The target was an AraC family transcriptional regulator from Wenzhouxiangella sp. XN24, possibly just one domain of it: MAALPPAHAEETAADAELRALKQELVALNRELFLLEEELLFPASTQVAVYLSLDVGKYFALDAVELSIDDRQVAKYLYTERELDALRRGGVHRLYVGNIKSGSHELVAVLTGRGPQGREYRRATSLDFEKGLGPQQLELVLSDSEALQQPDFVVRAWE

We began with this 66-residue minibinder: GLDIRFFEQPNPDGSVDLVVIVHDDDDNDELFISFTATPSHPRLQRLGRRFLRLRRRWERIRRARQ

The two are predicted to dock like this:
């Protein structure tokens, strides 16, 4: 007698559910795109910048400064509660504004403290082309195990 | 694997910011969905309710896999 639960079958069903969920999100995005085209929007000039933490064990984030085309557009100081929320998978909408189409440069400067209390200051930049639709940019702070320091990058989403 | 992250932030005017980020390493695919479900726009509200239903479904799948 060995009536064990079919763990293998349950993992396969969960994998199928995850793939179905992804496809539902793809369909939702398509519907959102169609809806946005139907609306007459200032959003056609919109740019939004988000911050996320991928891992934050080696680093305590203090502040982020954003500049677009050499003009500061945001500066934010983080509390421990906000950092805890970000570590649990949150995303912080750091800036929303409007920008004309064409070429732009985002510069983000991160300030924080490492495990020994030493101040870190890191900068990253992205040249991006703003089209006629909304543009989302993501600042990702992650740990570099090899350097035991934060890695700070920015990427664009379309 | 499939890495999905949801974010929801209510605003003072009653609207809700909704974001999901999907990283799919198996298909080398990435998806970033962001919008605001405003009270004055019924179609955005409907889309927001669908979004939140998908988030709850994701949470159930996560719990079942633990």
């Amino acid at each position: 007698m060995a009536a064990l639960p079919p763990a293998h079958a349950e993992e396969t069903a969960a994998d199928a559910e995850l793939r179905a969920l992804k496809q539902e999100l793809v369909a939702l995005n398509r519907e959102l795109f169609l809806l946005e085209e139907e609306l007459l929007f200032p959003a056609s000039t919109q740019v939004a910048v988000y911050l996320s933490l991928d891992v934050g064990k080696y680093f305590a984030l203090d502040a982020v400064e954003l500049s677009i085309d050499d003009r500061q557009v945001a500066k934010y100081l983080y509390t421990e509660r906000e950092l805890d929320a970000l570590r649990r998978g949150g995303v912080h909408r750091l800036y929303v504004g409007n920008i004309k189409s064409g070429s732009h440069e985002l510069v983000a400067v991160l300030t924080g403290r490492g495990p020994q209390g030493r101040e870190y200051r890191r900068a990253t930049s992205l040249d991006f082309e703003k089209g006629l639709g909304p543009q989302q940019l993501e600042l990702v702070l992650s740990d570099s195990e090899a350097l035991q320091q934060p890695d700070f990058v920015v990427r664009a989403w379309e | 694997g499939l890495d999905i992250r949801f974010f929801e932030q209510p605003n003072p005017d009653g609207s809700v910011d909704l974001v999901v980020i999907v990283h799919d390493d198996d298909d080398n695919d990435e998806l970033f969905i962001s919008f605001t479900a405003t009270p004055s726009h019924p179609r955005l509200q409907r889309l927001g309710r669908r979004f939140l239903r998908l988030r709850r479904r994701w949470e159930r799948i996560r719990r079942a896999r633990q």

The site centred on a long target helix, where Leu18, Leu21, Leu25, Leu28, Leu32 and Leu35 made a greasy stripe bordered by charged residues such as Lys22, Glu24 and Glu31. The binder laid its own helix and three-stranded sheet against that stripe, and the sheet also reached the target's Tyr50, Gly90, Val91, Arg93 and Trp157.

All the structures and outcomes here were predicted by a model, and none was tested experimentally. At each step, a script made one or two swaps in the best design so far, which we'll call the template.

## Step 1: Asp17

We opened with p.Asp17Ser, on the binder's second strand, where the aspartate had formed a salt bridge with the target's Arg93. Predicted affinity stood level with the template's, so the template stayed. The pose shifted, and the serine only grazed the target's Tyr76. The bridge was apparently dispensable, or new packing elsewhere made up for it.

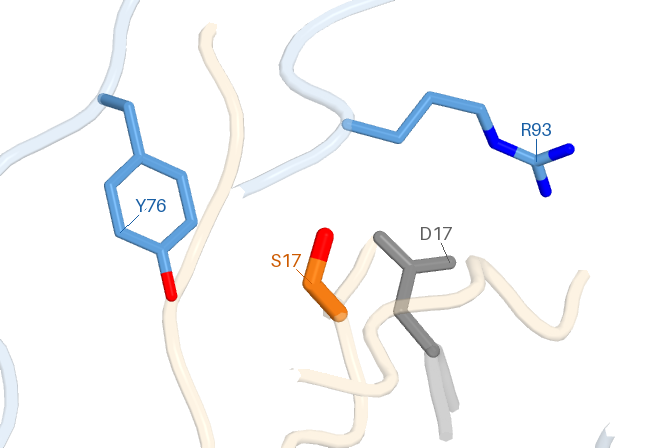
The p.Asp17Ser swap near Tyr76 and Arg93, with the old side chain gray, the new one orange and target residues blue. These views use one predicted model apiece and draw its polar contacts as dashes; only those that persist from model to model count as bonds in the text.

## Step 2: Glu30 and Leu47

Next came p.Glu30Ser with p.Leu47Asn. The glutamate, on the third strand, had rested on the target's Trp157, and the helix leucine on its Glu31 and Leu32. For this variant we expected weaker binding than the template's, and it was dropped. In a shifted pose, Ser30 hydrogen-bonded to the backbone of the target's Ala85, while Asn47 lay against its Leu28, Glu31 and Leu32. A polar amide among leucines may have been costly, though neither swap was tested alone.

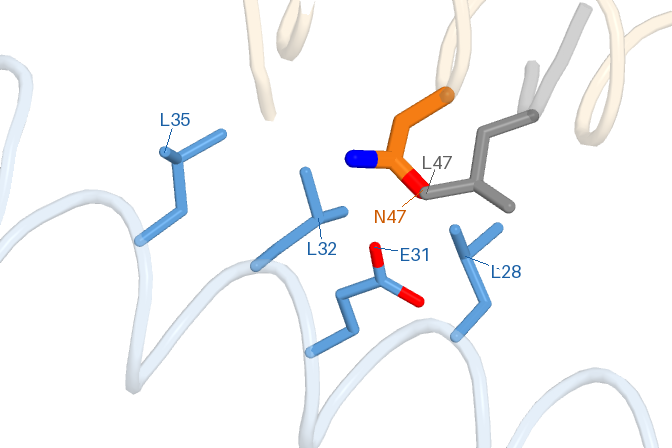
The p.Leu47Asn swap with the target's Leu28, Glu31, Leu32 and Leu35.

## Step 3: Phe7

On the first strand, p.Phe7Arg replaced a ring that had packed against the target's Gly90 and Val91. The change helped predicted binding and gave us a new template. The arginine hydrogen-bonded to the target's Tyr76, leaned on Thr79 and formed a salt bridge with Glu82. A long, positive side chain probably suited that polar patch. The sheet also settled differently, giving up the bridge from binder Asp17 to target Arg93.

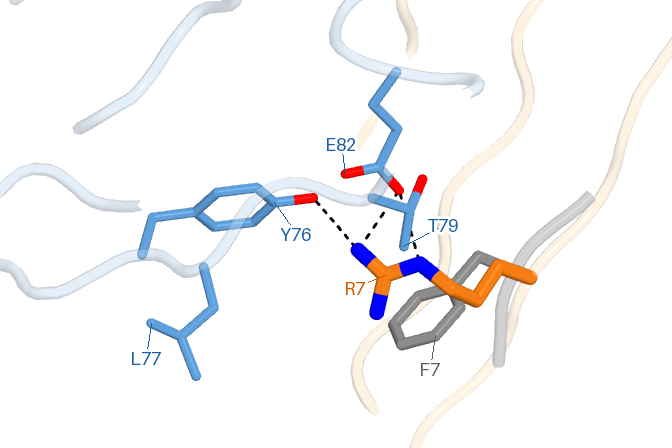
The p.Phe7Arg swap with the target's Tyr76, Leu77, Thr79 and Glu82, the old binder laid onto the new pose.

## Step 4: Leu31

Then came p.Leu31Phe, at a third-strand leucine that now only brushed the target's Val26. Computed affinity fell below the template's, and the swap was discarded. The ring did pack on the target's Leu25 and Val26, but binder Ile21 lost target Arg81, and binder Glu30 lost its packing on Ala85 and Arg88. Perhaps the extra bulk levered the sheet away from that second target helix.

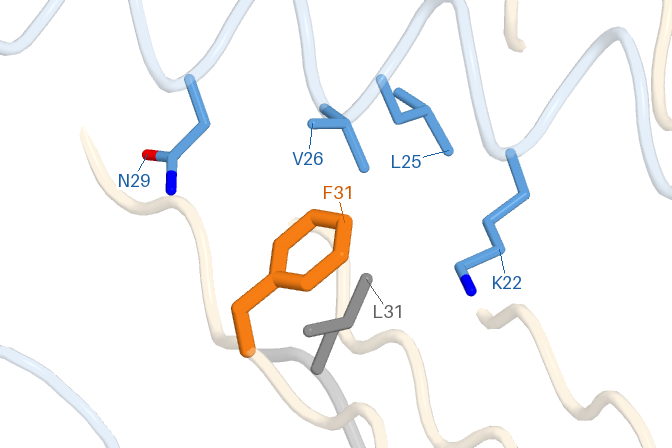
The p.Leu31Phe swap with the target's Lys22, Leu25, Val26 and Asn29.

## Step 5: Ser34

Farther along that strand, p.Ser34Thr altered a serine that had hydrogen-bonded to the target's His92. We expected this variant to bind more weakly, so the serine stayed. Threonine lost the bond and merely skimmed the target's Leu32, Tyr76, His92 and Arg93. Its added methyl group may have kept the hydroxyl from lining up.

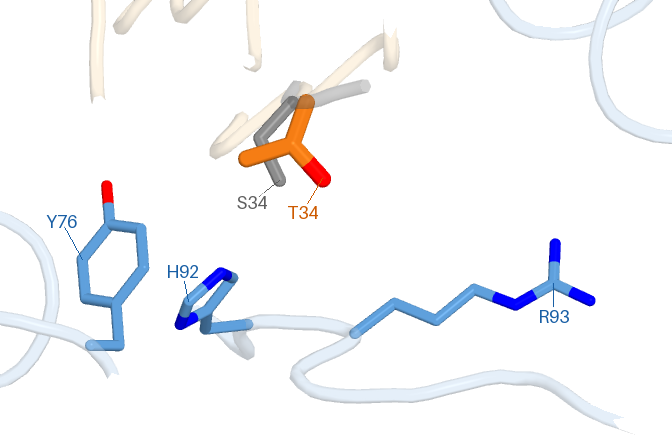
The p.Ser34Thr swap with the target's Tyr76, His92 and Arg93.

## Step 6: Ile21

The swap p.Ile21Val shortened a second-strand side chain that had touched the target's Arg81, Glu82 and Ala85. It was neutral for predicted binding, and the template stood. Valine retained only Ala85, which suggested that the longer reach added little.

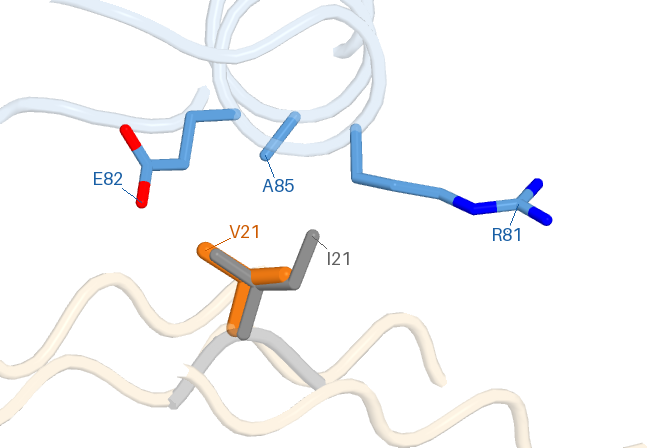
The p.Ile21Val swap with the target's Arg81, Glu82 and Ala85.

## Step 7: Phe32 and His41

Here p.Phe32Asp came with p.His41Asn. The third-strand phenylalanine had nestled among the target's Tyr78, Glu82, Leu86 and His92, while the loop histidine had hardly reached its Leu40. Modelled affinity ended up below the template's, and the pair was set aside. Asp32 found no lasting partner, and Asn41 just grazed the target's Leu39. Trading a well-packed ring for a small acid was the likelier cause, though the swaps were never separated.

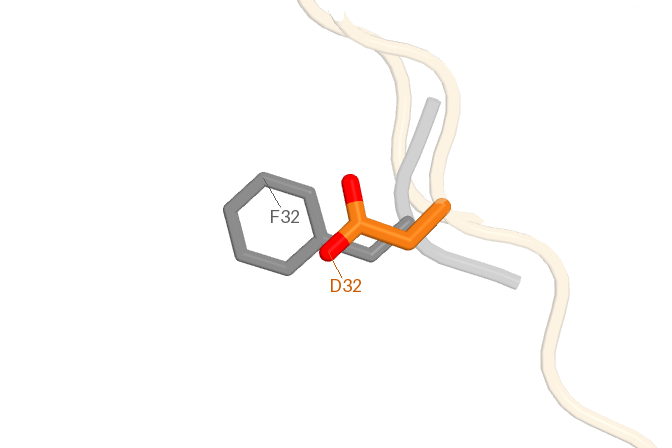
The p.Phe32Asp swap, the old binder laid onto the new pose, with no target residue close enough to draw.

## Step 8: Asp24

With p.Asp24Lys, we reversed a charge on the second strand that had paired with the target's Arg19 and Lys22. Binding was expected to be weaker, and the aspartate remained. The lysine made no steady contact, presumably repelled by those positive neighbours. Binder Arg7 also lost its hydrogen bond to target Tyr76.

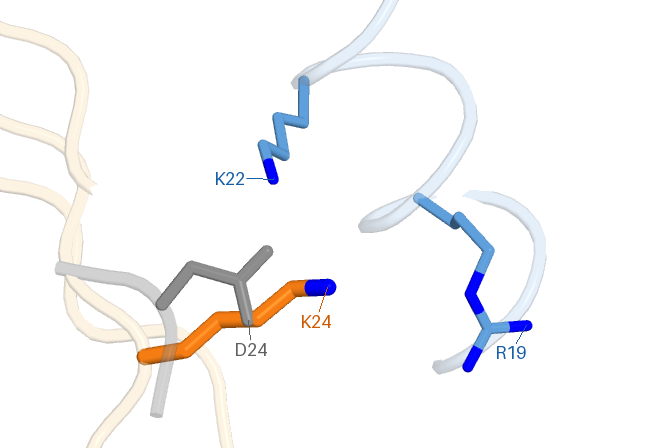
The p.Asp24Lys swap with the target's Arg19 and Lys22.

## Step 9: Arg50 and Phe51

On the binder's helix, p.Arg50Leu accompanied p.Phe51Lys. The arginine had bridged the target's Glu24 and Glu31 and lain across Leu28, which the phenylalanine touched only lightly. Together they hurt predicted binding severely and were rejected. The model could no longer place the binder with confidence, leaving no contacts to interpret. Removing the glutamates' partner and putting a charge beside the leucine stripe could each have contributed.

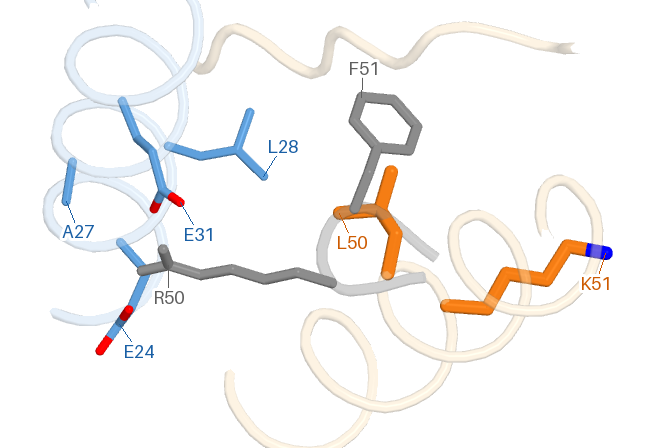
The p.Arg50Leu and p.Phe51Lys swaps with the target's Glu24, Ala27, Leu28 and Glu31, the variant laid onto the template's pose.

## Step 10: Asp24 and Trp58

Next, p.Asp24Trp was paired with p.Trp58Ile. The aspartate had engaged the target's Arg19 and Lys22, and the helix tryptophan had covered its Leu21. Predicted affinity stood far below the template's, and neither swap was kept. No reliable pose emerged. As in step 8, losing the acid probably mattered, but so might shrinking the side chain over Leu21.

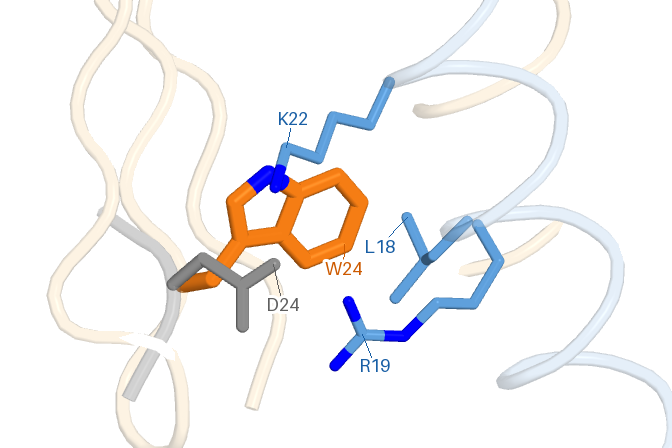
The p.Asp24Trp swap with the target's Leu18, Arg19 and Lys22, the variant laid onto the template's pose.

## Step 11: Leu2 and Arg43

This step combined p.Leu2Ile and p.Arg43Lys. The first-strand leucine had packed on the target's Leu18, Arg19 and Lys22, and the helix arginine on its Leu35. We expected stronger binding for this variant, which became the template. Ile2 held on to Leu18 and Arg19, Lys43 reached both Leu35 and Leu39, and binder Ile4 gained target Leu25. A snugger fit along the stripe was plausible, but we could not credit either swap individually.

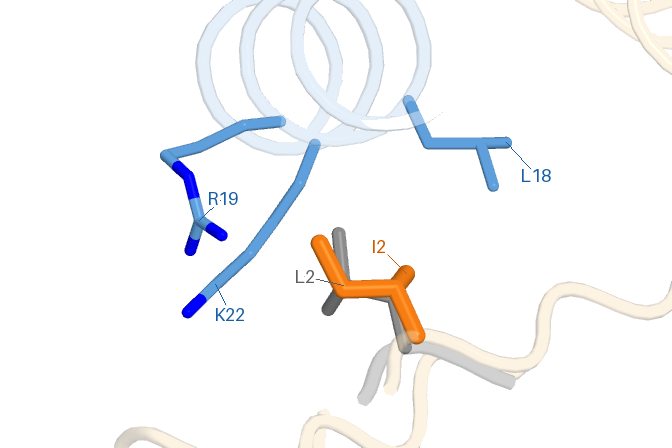
The p.Leu2Ile swap with the target's Leu18, Arg19 and Lys22.

## Step 12: Ile4 and Leu54

Then p.Ile4Met arrived with p.Leu54Phe. Both original residues, one on the first strand and one on the helix, had packed on the target's Leu21 and Leu25, with Leu54 also touching Glu24. The changes hurt computed binding and were left behind. Met4 traded Leu25 for Lys22, Phe54 lost Glu24, and the bridge to that glutamate passed from binder Arg50 to Arg57. Either new shape may have fitted the stripe less well.

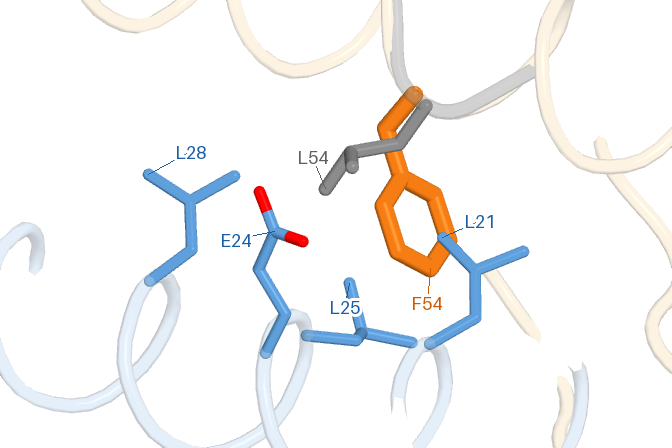
The p.Leu54Phe swap with the target's Leu21, Glu24, Leu25 and Leu28.

## Step 13: Glu30

The swap p.Glu30Trp replaced a glutamate that by now packed on the target's Ala85, Arg88 and Gly90 and formed a salt bridge with Arg88. Predicted affinity came in below the template's, so the glutamate stayed. Tryptophan kept those neighbours and hydrogen-bonded to Arg88's backbone, but the bridge disappeared, as did binder Phe32's packing on target Tyr78. Charge seemed more useful here than bulk.

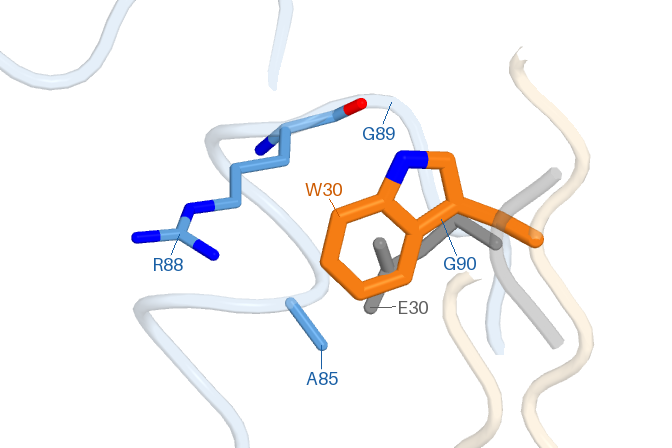
The p.Glu30Trp swap with the target's Ala85, Arg88, Gly89 and Gly90.

## Step 14: Arg5

Back on the first strand, p.Arg5Tyr changed an arginine that had lain against the target's Arg81, positive beside positive. The variant was expected to bind more strongly, and it took over as the template. Tyrosine packed on the target's Arg81 and Glu82 and hydrogen-bonded to Thr79. It likely relieved the repulsion while offering both a flat surface and a well-placed hydroxyl.

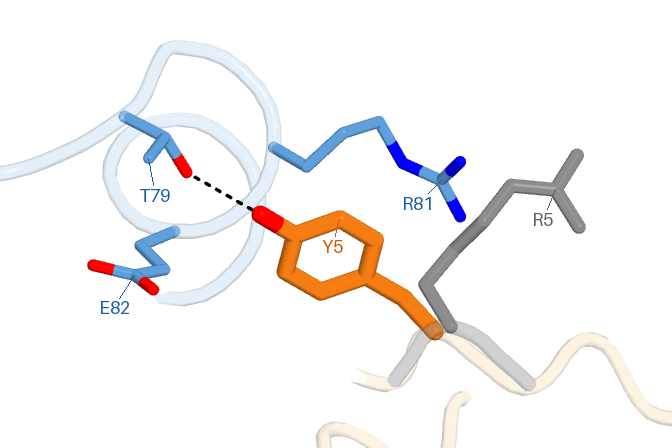
The p.Arg5Tyr swap with the target's Thr79, Arg81 and Glu82.

## Step 15: Ile2

With p.Ile2Val, we trimmed a residue that in this template touched the target's Leu18, Arg19 and Lys22. The change was neutral for modelled binding and was not adopted. Valine let go of Arg19 but kept the others, so a smaller branched side chain apparently sufficed.

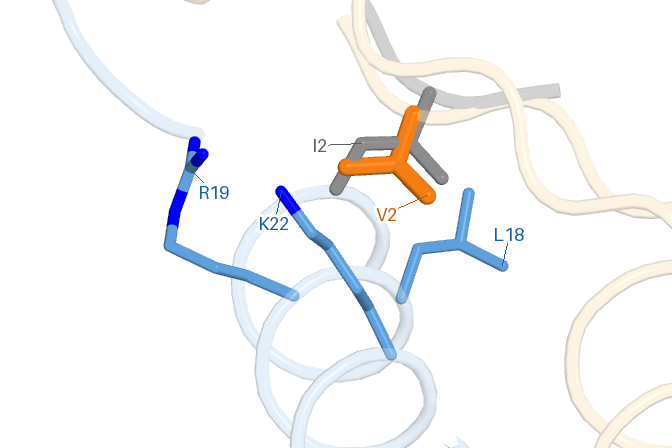
The p.Ile2Val swap with the target's Leu18, Arg19 and Lys22.

## Step 16: Asp27 and Arg55

Here p.Asp27Val went in with p.Arg55Lys. The loop aspartate had formed a salt bridge with the target's Lys22, whereas the helix arginine had no steady partner. Predicted affinity stood level with the template's, and the template remained. Val27 scarcely met Lys22, and Lys55 stayed unengaged. The binder's Asp24 and Asp29 may have been enough to balance Lys22's charge.

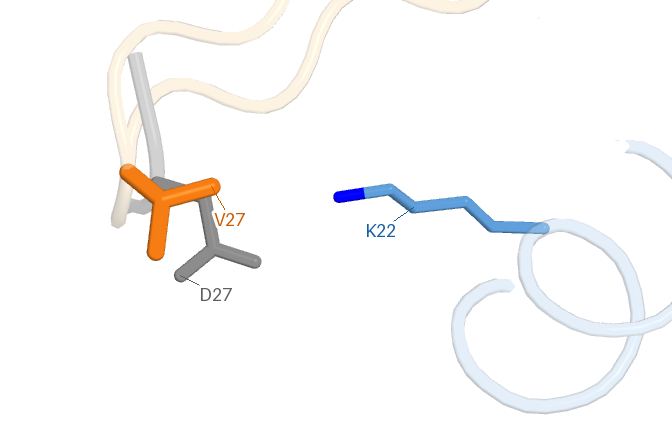
The p.Asp27Val swap with the target's Lys22.

## Step 17: Arg7 and Asp26

Next were p.Arg7Lys and p.Asp26Gln. The arginine had engaged the target's Tyr76, Thr79 and Glu82, and the loop aspartate had faintly touched its Arg19. We expected weaker binding from this variant, and it was dropped. Lys7 kept those partners and added a hydrogen bond to the backbone of the target's Leu77, while Gln26 held nothing. These contacts did not explain the decline, although some packing was lost elsewhere, including binder Phe32's on target Tyr78.

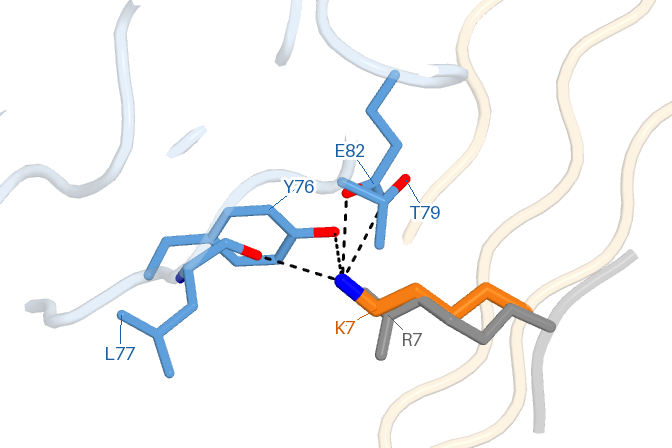
The p.Arg7Lys swap with the target's Tyr76, Leu77, Thr79 and Glu82.

## Step 18: Arg50

The swap p.Arg50Lys revisited the helix arginine that spanned the target's Glu24, Leu28 and Glu31. It was neutral for predicted binding, so the arginine was retained. Lysine lost the bridge to Glu24 but kept Glu31 and Leu28, which appeared to be enough.

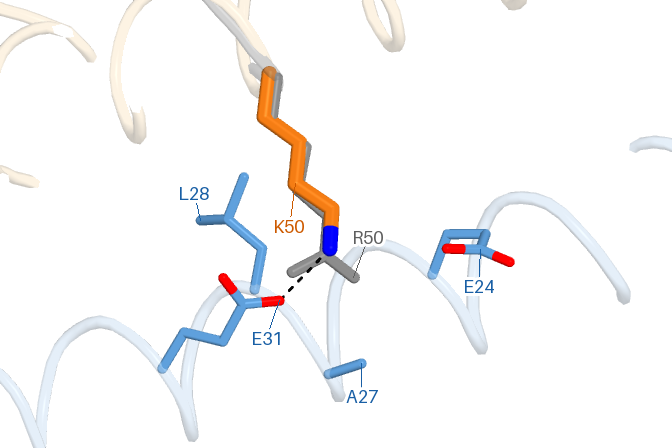
The p.Arg50Lys swap with the target's Glu24, Ala27, Leu28 and Glu31.

## What the target asked for

The best design came from step 14 and carried p.Leu2Ile, p.Arg5Tyr, p.Phe7Arg and p.Arg43Lys. Its interface was modelled with confidence, and its predicted binding was far better than the start's.

Its sequence was: GIDIYFREQPNPDGSVDLVVIVHDDDDNDELFISFTATPSHPKLQRLGRRFLRLRRRWERIRRARQ

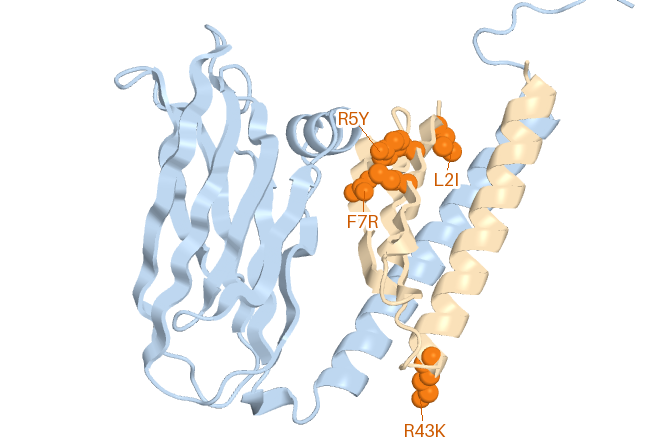
The final complex, with the target pale blue, the binder pale orange and the side chains that differ from the start as orange spheres.

The predictions favored greasy cover for the target's leucine stripe, supplied by the binder's Ile2, Ile4, Phe6, Leu44, Leu47, Leu54 and Trp58, with Lys43 at the far end. Along the stripe's edges they favored opposite charges: an acid at binder position 24 for the target's Lys22, and arginine or lysine at 50 for its Glu31.

Around the second target helix, they favored the binder's Tyr5 against target Thr79 and Arg81, Arg7 against Tyr76 and Glu82, Glu30 against Arg88, and Ser34 against His92. The ring of binder Phe32 between target Tyr78 and Leu86 also looked worth keeping, though it was changed only as part of a pair. Binder positions 2, 21 and 27 tolerated valine.

What the predictions argued against was a positive charge facing the target's Lys22 or Arg81, extra bulk at binder positions 30, 31 and 34, and, on the evidence of paired swaps alone, polar replacements for the side chains lying against the target's leucines.